# Reading a minibinder's interface with a TetR family regulator

The target is a Streptomyces protein containing a TetR family C-terminal domain, and the sequence shown may be just one domain of it. Its binding site is largely helical, with hydrophobic and aromatic side chains bordered by charged ones.

Target sequence: MQADDPVEAIDAFFALWRDRLVESGFRSGCPIVAVAVETNDEAPQLARSAATVFARWQEALAALFVRHGLPEERGKRLSAFIIAAVEGAVIMCRAEQSTAPLEATATEIHDLLAYTLRDRPGTGHPPQL

Starting binder, 63 residues: MSIEEFRELLERARRNARNAASRLEYMVLRDALSLFEEVARVIRRNPSLRRAKRAVRDFLARR

Modelled complex:
Amino acid sequence: MQADDPVEAIDAFFALWRDRLVESGFRSGCPIVAVAVETNDEAPQLARSAATVFARWQEALAALFVRHGLPEERGKRLSAFIIAAVEGAVIMCRAEQSTAPLEATATEIHDLLAYTLRDRPGTGHPPQL
Amino acid sequence: MSIEEFRELLERARRNARNAASRLEYMVLRDALSLFEEVARVIRRNPSLRRAKRAVRDFLARR
């Protein structure tokens, strides 16, 4: 049962952002970041709502990684890292008017996950002959 | 696109969420809509809040 391959899921997560950037002509980034950045002093309830969304996304990614054999604390840190990386890359894409920062980030995260998960339960990695 | 049309698209995304990738996409779209609705209820006198509302609306729009 490999329907929940975490490397494929994270590649698709990055592709979601790439597609939205291209479709908008690089005028739209992540809506959660937009709310978090614009509202922290003047509408603290919106800043809390944005934080709650980021926490929910981190929990979803961490659950995926823990199902694939990562210890819970490592899964949490990796999830936070990936979300920070995609959000930073999206900001850079808008500034540069290019998908290159996101593509570079996605490549590094893909390689990190493939390496990190290579010997975990549920990955299907056979021993070297 | 109206909010009602987006809700129909979101419901389709929920039904088509068959693997981790499609479930994450559904999650992002659902949470963006929920945040847009919350922003719409907050004070409109702050220009930075108008930019945030527009950003969420643009993310939700396909064009």

The binder lays its second helix along the site, with its third helix alongside. Each design applies swaps to the parent sequence, meaning the best binder so far, and swaps always name binder residues. All structures and binding effects here are computed, not measured, and may be mistaken.

## 1. L24->G, D31->L, L49->I

These swaps bring a large predicted decline in affinity from the parent sequence, and no reliable pose emerges. In the parent, binder L24 rests on target A9, F13 and L61, D31 forms a salt bridge with target R56 and a hydrogen bond with W57, and loop residue L49 touches target A43. Glycine gives up the packing and leucine cannot make those polar bonds, so either could contribute.

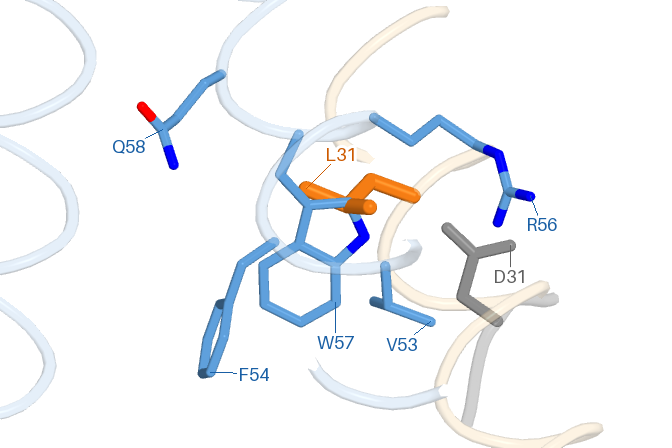
D31->L on the parent's pose near target V53, R56 and W57, with the old side chain gray, the new one orange and target residues blue. In every panel, a dashed line is a polar contact in that particular model; the text counts only contacts that most of the models share.

## 2. A20->L, M27->Q

For this binder, the pair is predicted to hinder binding, and placement becomes uncertain. Binder A20 sits against target D4 and L64, while M27 covers target W57 and A60. Leucine may crowd the first spot, and polar glutamine may suit the second poorly.

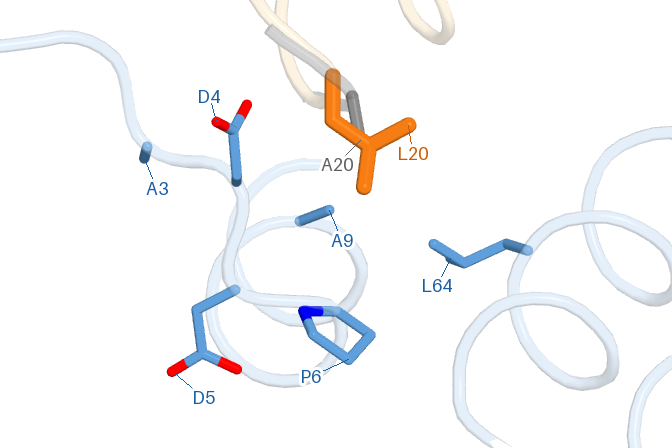
A20->L beside target D4, A9 and L64.

## 3. D31->V, R51->N, F59->Y

Predicted affinity after these swaps is sharply reduced, with no dependable pose. Valine removes the charge facing target R56, and asparagine removes the third helix's salt bridge to target E38. Tyrosine adds a hydroxyl to a ring that lies against target W17, R20 and P31 in the parent. Their effects cannot be separated.

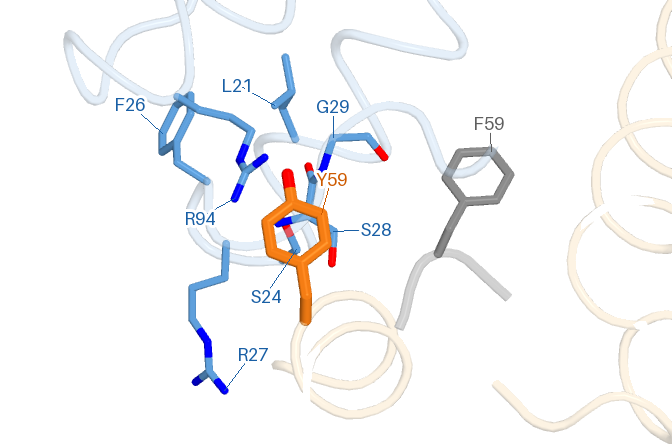
F59->Y on the parent's pose near target S24, S28 and R94.

## 4. L24->K, L29->T, F59->H

This variant's predicted affinity decreases greatly, and its position is unresolved. Binder L29 has no lasting target contact, so suspicion falls on the other swaps. Lysine brings charge to the hydrophobic patch around target F13, and histidine offers target P31 a smaller, more polar ring.

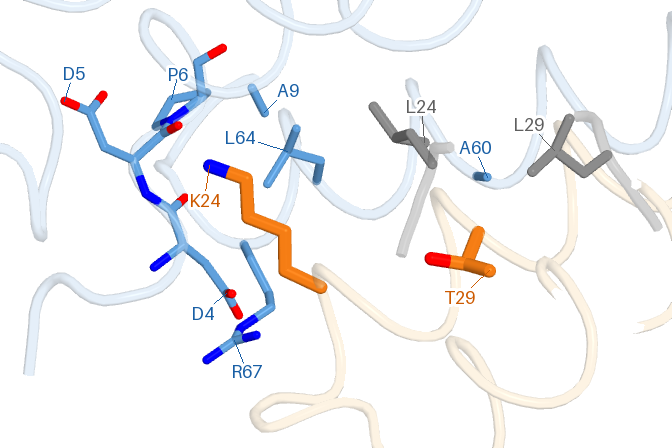
L24->K and L29->T on the parent's pose near target A9, A60 and L64.

## 5. A20->W, D31->W

With both tryptophans introduced, predicted affinity falls steeply and no convincing complex forms. One replaces a small side chain beside target D4; the other displaces the aspartate bonded to target R56 and W57. Crowding and lost polar bonds are both plausible causes.

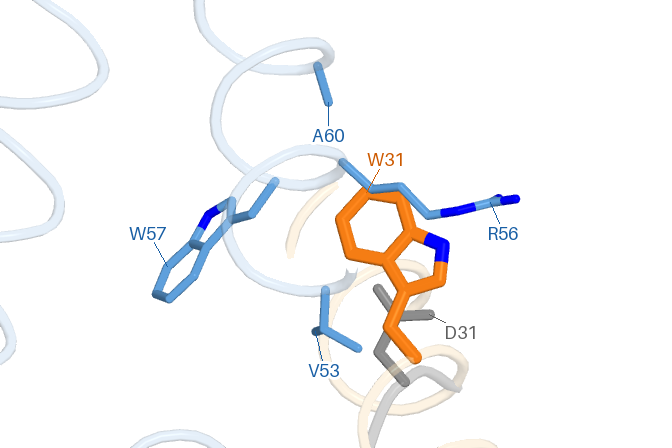
D31->W among target V53, R56 and W57.

## 6. L35->Y, S48->T

Owing to these swaps, the modelled complex strengthens. Binder L35 reaches target I32 and V35. Tyrosine keeps both, extends to target L46, S49 and A50, and hydrogen-bonds to the L46 backbone. Binder position 48, in a loop, merely loses a faint contact with target E38, so fuller packing at 35 is the likelier explanation. Both swaps enter the parent sequence.

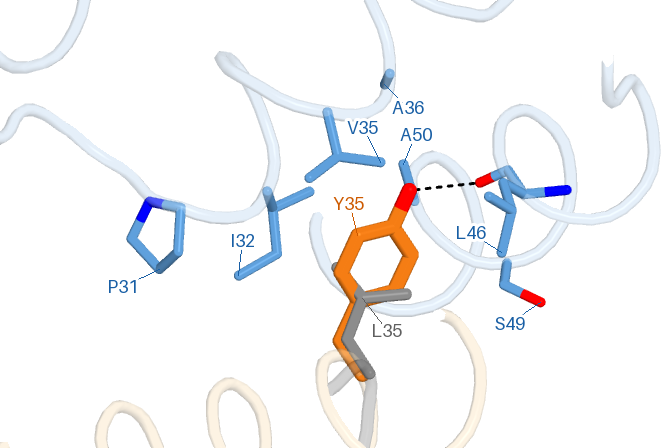
L35->Y among target I32, V35, L46 and A50.

## 7. L29->G, R30->Q, Y35->M

The prediction here is a large decline in affinity, without a trustworthy pose. Binder L29 only grazes target L16, but glycine may destabilize the helix. Glutamine should relieve binder R30's repulsion from target R56, while methionine surrenders the tyrosine's ring and hydrogen bond. Any benefit is evidently outweighed.

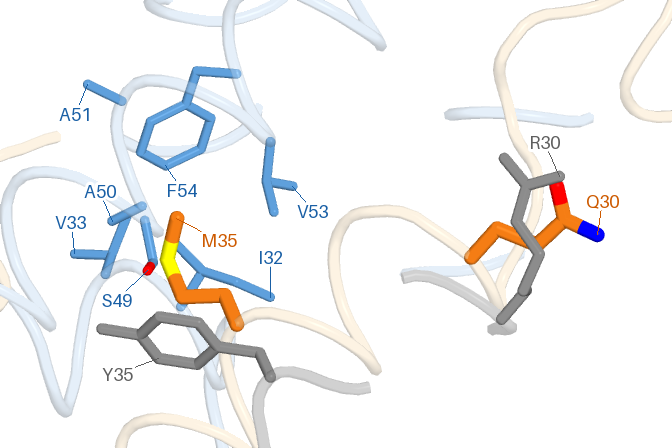
Y35->M and R30->Q on the parent's pose near target I32, S49 and V53.

## 8. Y35->I

For this binder, Y35->I is predicted to be roughly binding-neutral. Isoleucine retains target I32, V35 and A50 but loses L46, S49 and the hydrogen bond. That bond therefore seems dispensable, and reaching A50, which the original leucine does not, may matter more. The parent keeps Y35.

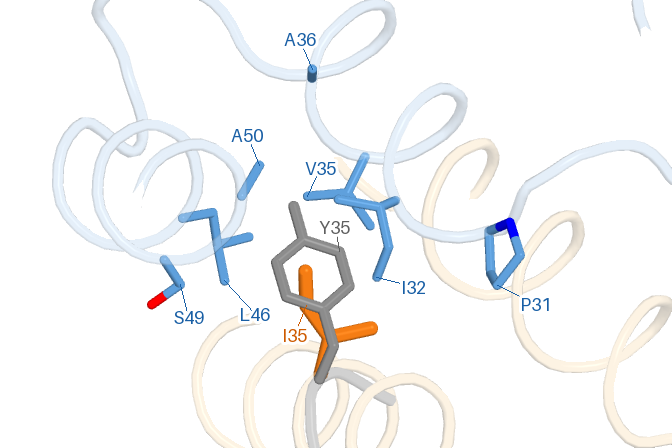
Y35->I among target I32, V35 and A50.

## 9. E25->H, Y35->W

Expected affinity after this pair is greatly reduced, and the binder cannot be placed reliably. Binder E25 only brushes target L16, whereas Y35 is well surrounded. Tryptophan may be too broad for that space, although the histidine could share responsibility.

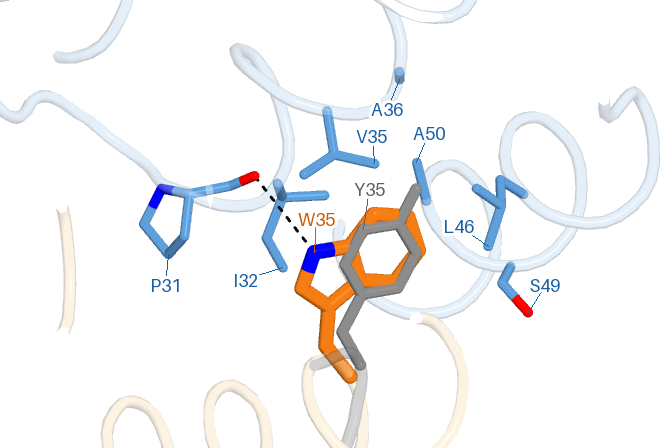
Y35->W near target I32, V35 and L46.

## 10. L24->F, Y35->F, R51->V

This variant's predicted affinity is about maintained. Binder F24 trades target A9 for F13, W57 and A60 while keeping L61. F35 loses target L46 and the hydrogen bond, but holds A50 and adds P31. V51 touches target E38, as the arginine does. Hydrophobic replacements appear tolerable here, though gains and losses could cancel. The parent stays.

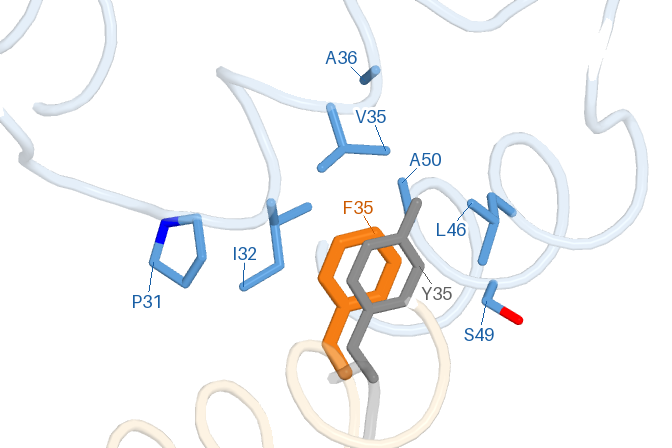
Y35->F among target P31, I32, V35 and A50.

## 11. A21->Y, V42->Y, F59->N

With these swaps introduced, predicted affinity falls sharply, leaving no credible pose. Tyrosines replace compact residues facing target A9 (binder 21) and target Q45 and L46 (binder 42), where they may not fit. Asparagine also removes the ring covering target P31.

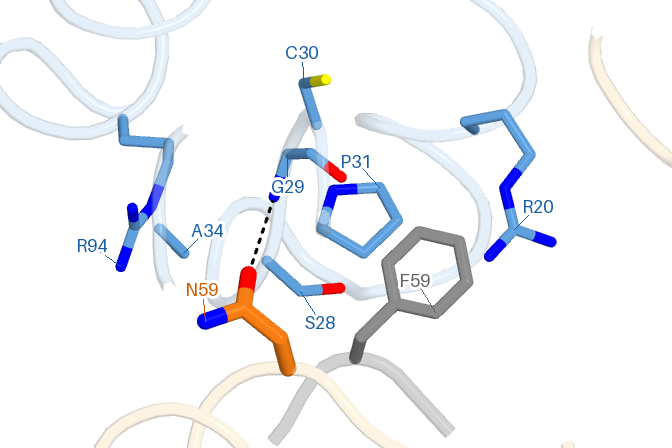
F59->N near target R20, S28 and P31.

## 12. A52->S

After A52->S, the modelled complex stays about as strong as before. In the third helix, alanine scarcely reaches target V35 and T39, and serine only skims target E42. Neither small side chain seems to contribute much, and the swap is not kept.

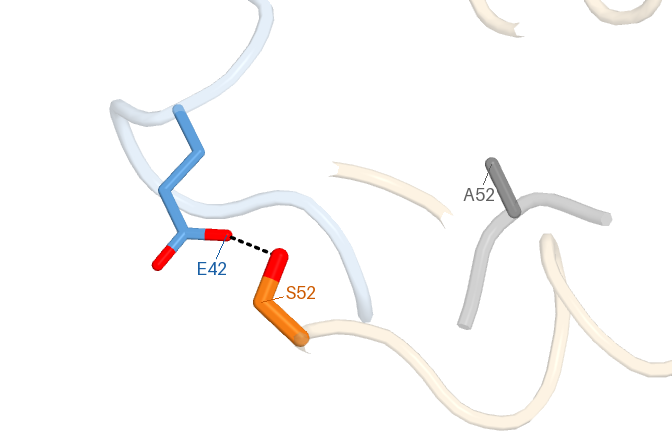
A52->S near target E42, with the old binder laid onto the new pose.

## 13. N19->V, Y35->L, R62->H

These swaps give a predicted decline in affinity from the parent sequence. Binder loop position 19 still touches target A3, and H62 gains contacts with target R20, E23 and S24. Leucine at 35, however, retreats to target I32 and V35. This fits the idea that reaching A50 matters, without isolating it.

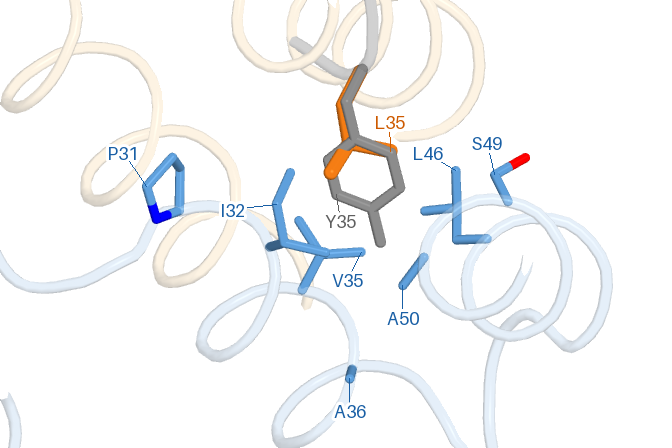
Y35->L near target I32, V35 and A50.

## 14. E25->V, M27->L, F36->I

For this binder, the trio is predicted to help binding. V25 packs against target A12, replacing a charged residue that hardly engages target L16. L27 keeps target W57 and trades A60 for R56, while I36 retains target P31. Binder L24 and L29 also gain contacts with target F13 and L16, respectively. A better hydrophobic fit along the second helix is a plausible cause, and all three swaps are carried forward.

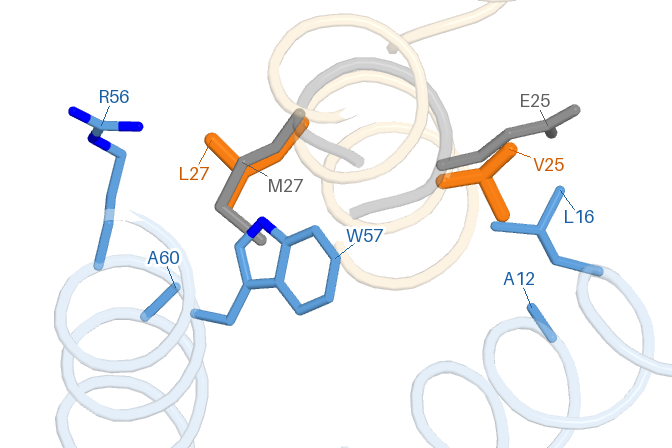
M27->L and E25->V beside target A12, L16, R56 and W57.

## 15. A52->L

Predicted affinity after A52->L is improved. Alanine hardly reaches target T39, whereas leucine lies against both T39 and E38, and neighboring binder R51 gains a hydrogen bond to the target E38 backbone. As a lone swap, it earns the credit: leucine probably spans a gap that alanine and serine leave open. L52 joins the parent sequence.

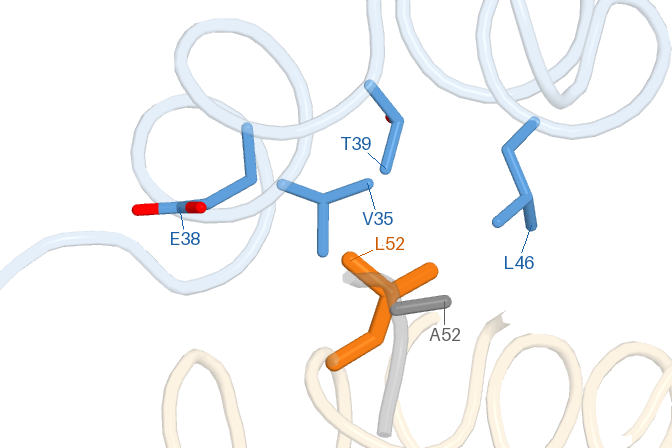
A52->L beside target V35, E38 and T39.

## 16. V39->I, R44->E, D58->R

This variant's predicted affinity decreases. Binder I39 preserves contacts with target V35 and L46, and position 44 remains off the interface. R58 keeps the backbone hydrogen bond to target S28 but brings positive charge near target R94, a likely penalty. Binder R51 also shifts its salt bridge from target E38 to D41.

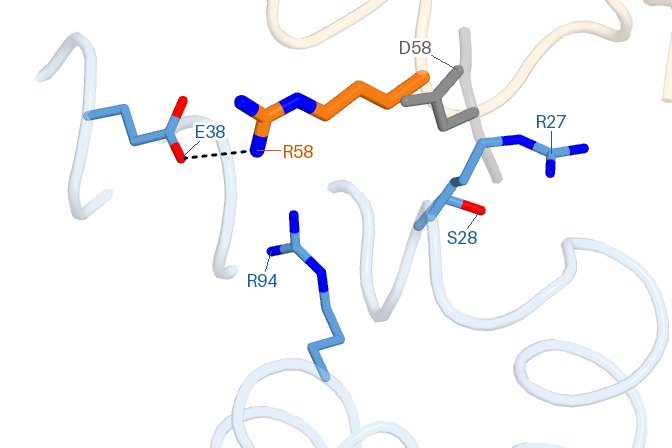
D58->R near target R27, S28 and R94.

## 17. M1->F, V25->H, F59->I

With these swaps introduced, predicted affinity falls a long way. Binder F1 only grazes target E23, and H25 keeps target L16 but loses A12. I59 still touches target P31, yet loses the packing against R20 and the backbone hydrogen bonds to R20 and S28. The second helix sheds other contacts too, suggesting a broadly loosened interface.

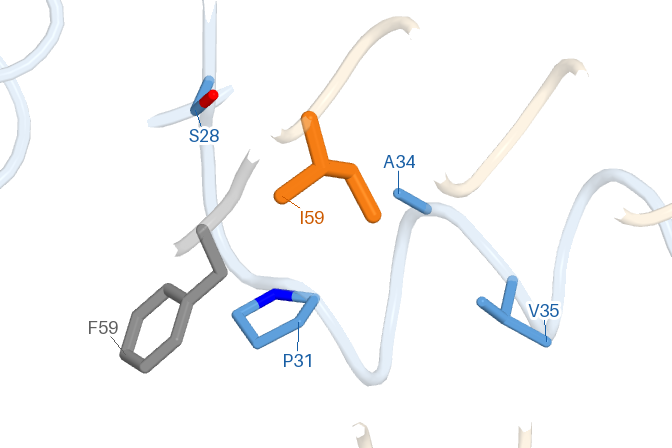
F59->I near target S28 and P31, with the old binder laid onto the new pose.

## 18. M1->W, F59->V, R63->W

Owing to these swaps, the modelled complex weakens. Binder W1 gains target R20 and E23, while V59 touches target P31 and A34 but releases R20 and S28. W63 gives up arginine's backbone bonds with target V22 and E23 and moves onto W17, R20 and P31. The new rings apparently fail to repay these losses and that of binder R51's bonds to target E38.

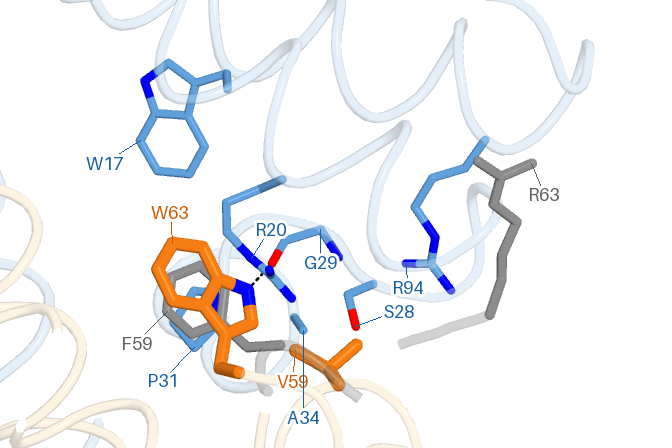
F59->V and R63->W near target W17, R20 and P31, with the old binder laid onto the new pose.

## 19. A20->G, L29->K, A32->M

These swaps yield a predicted improvement in affinity over the parent sequence. Binder G20 exchanges packing on target D4 and L64 for a backbone hydrogen bond to D4, and K29 still lies against target L16. Alanine at 32 touches only target P31, whereas methionine also reaches W17, R20 and W57. Its flexible, nonpolar chain may fill the space between them, though its effect is not isolated. All three swaps are kept.

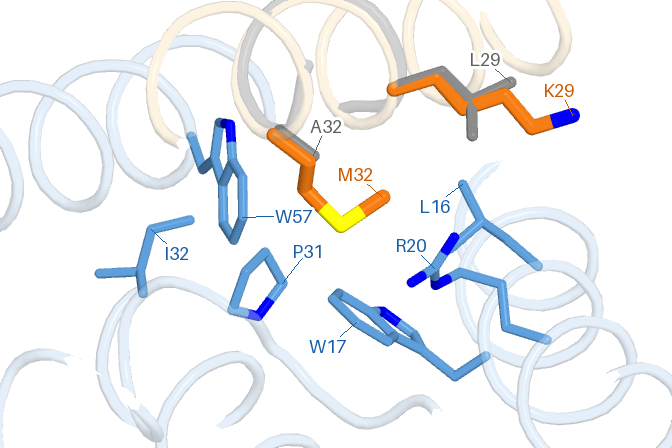
A32->M and L29->K among target L16, W17, P31 and W57.

## What this target wants from a binder

Design 19 is the best overall, with a confidently modelled interface and far better predicted binding than the starting binder.

Final sequence: MSIEEFRELLERARRNARNGASRLVYLVKRDMLSYIEEVARVIRRNPTLRRLKRAVRDFLARR

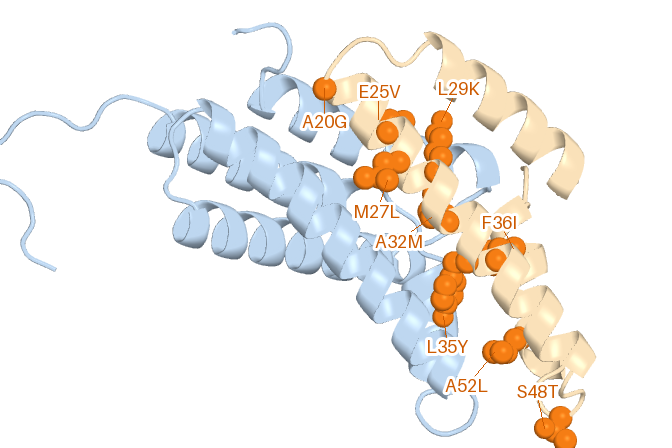
The final complex, with the target pale blue, the binder pale orange and side chains that differ from the start as orange spheres.

The predictions favor a hydrophobic face along the binder's second helix: leucine or phenylalanine at 24 against target F13, valine at 25 against A12 and L16, L27 and V28 against W57, and methionine at 32 between W17 and P31. Binder position 35 suits a side chain that reaches target A50, with tyrosine, isoleucine and phenylalanine faring similarly. On the third helix, they favor leucine at 52 against target E38 and T39, and phenylalanine at 59 over R20 and P31.

Around this core, the best model pairs opposite charges: binder D31 with target R56, binder D58 with target R94, and binder R51 with target E38 and E42, although R51 appears replaceable.

The predictions argue against replacing binder D31 or F59, adding bulk at 20, 21 or 42, putting glycine or lysine at 24 or tryptophan at 35, and placing positive charge at 58. Each of these warnings comes from designs with several swaps, so it is less certain than the isolated gain from L52.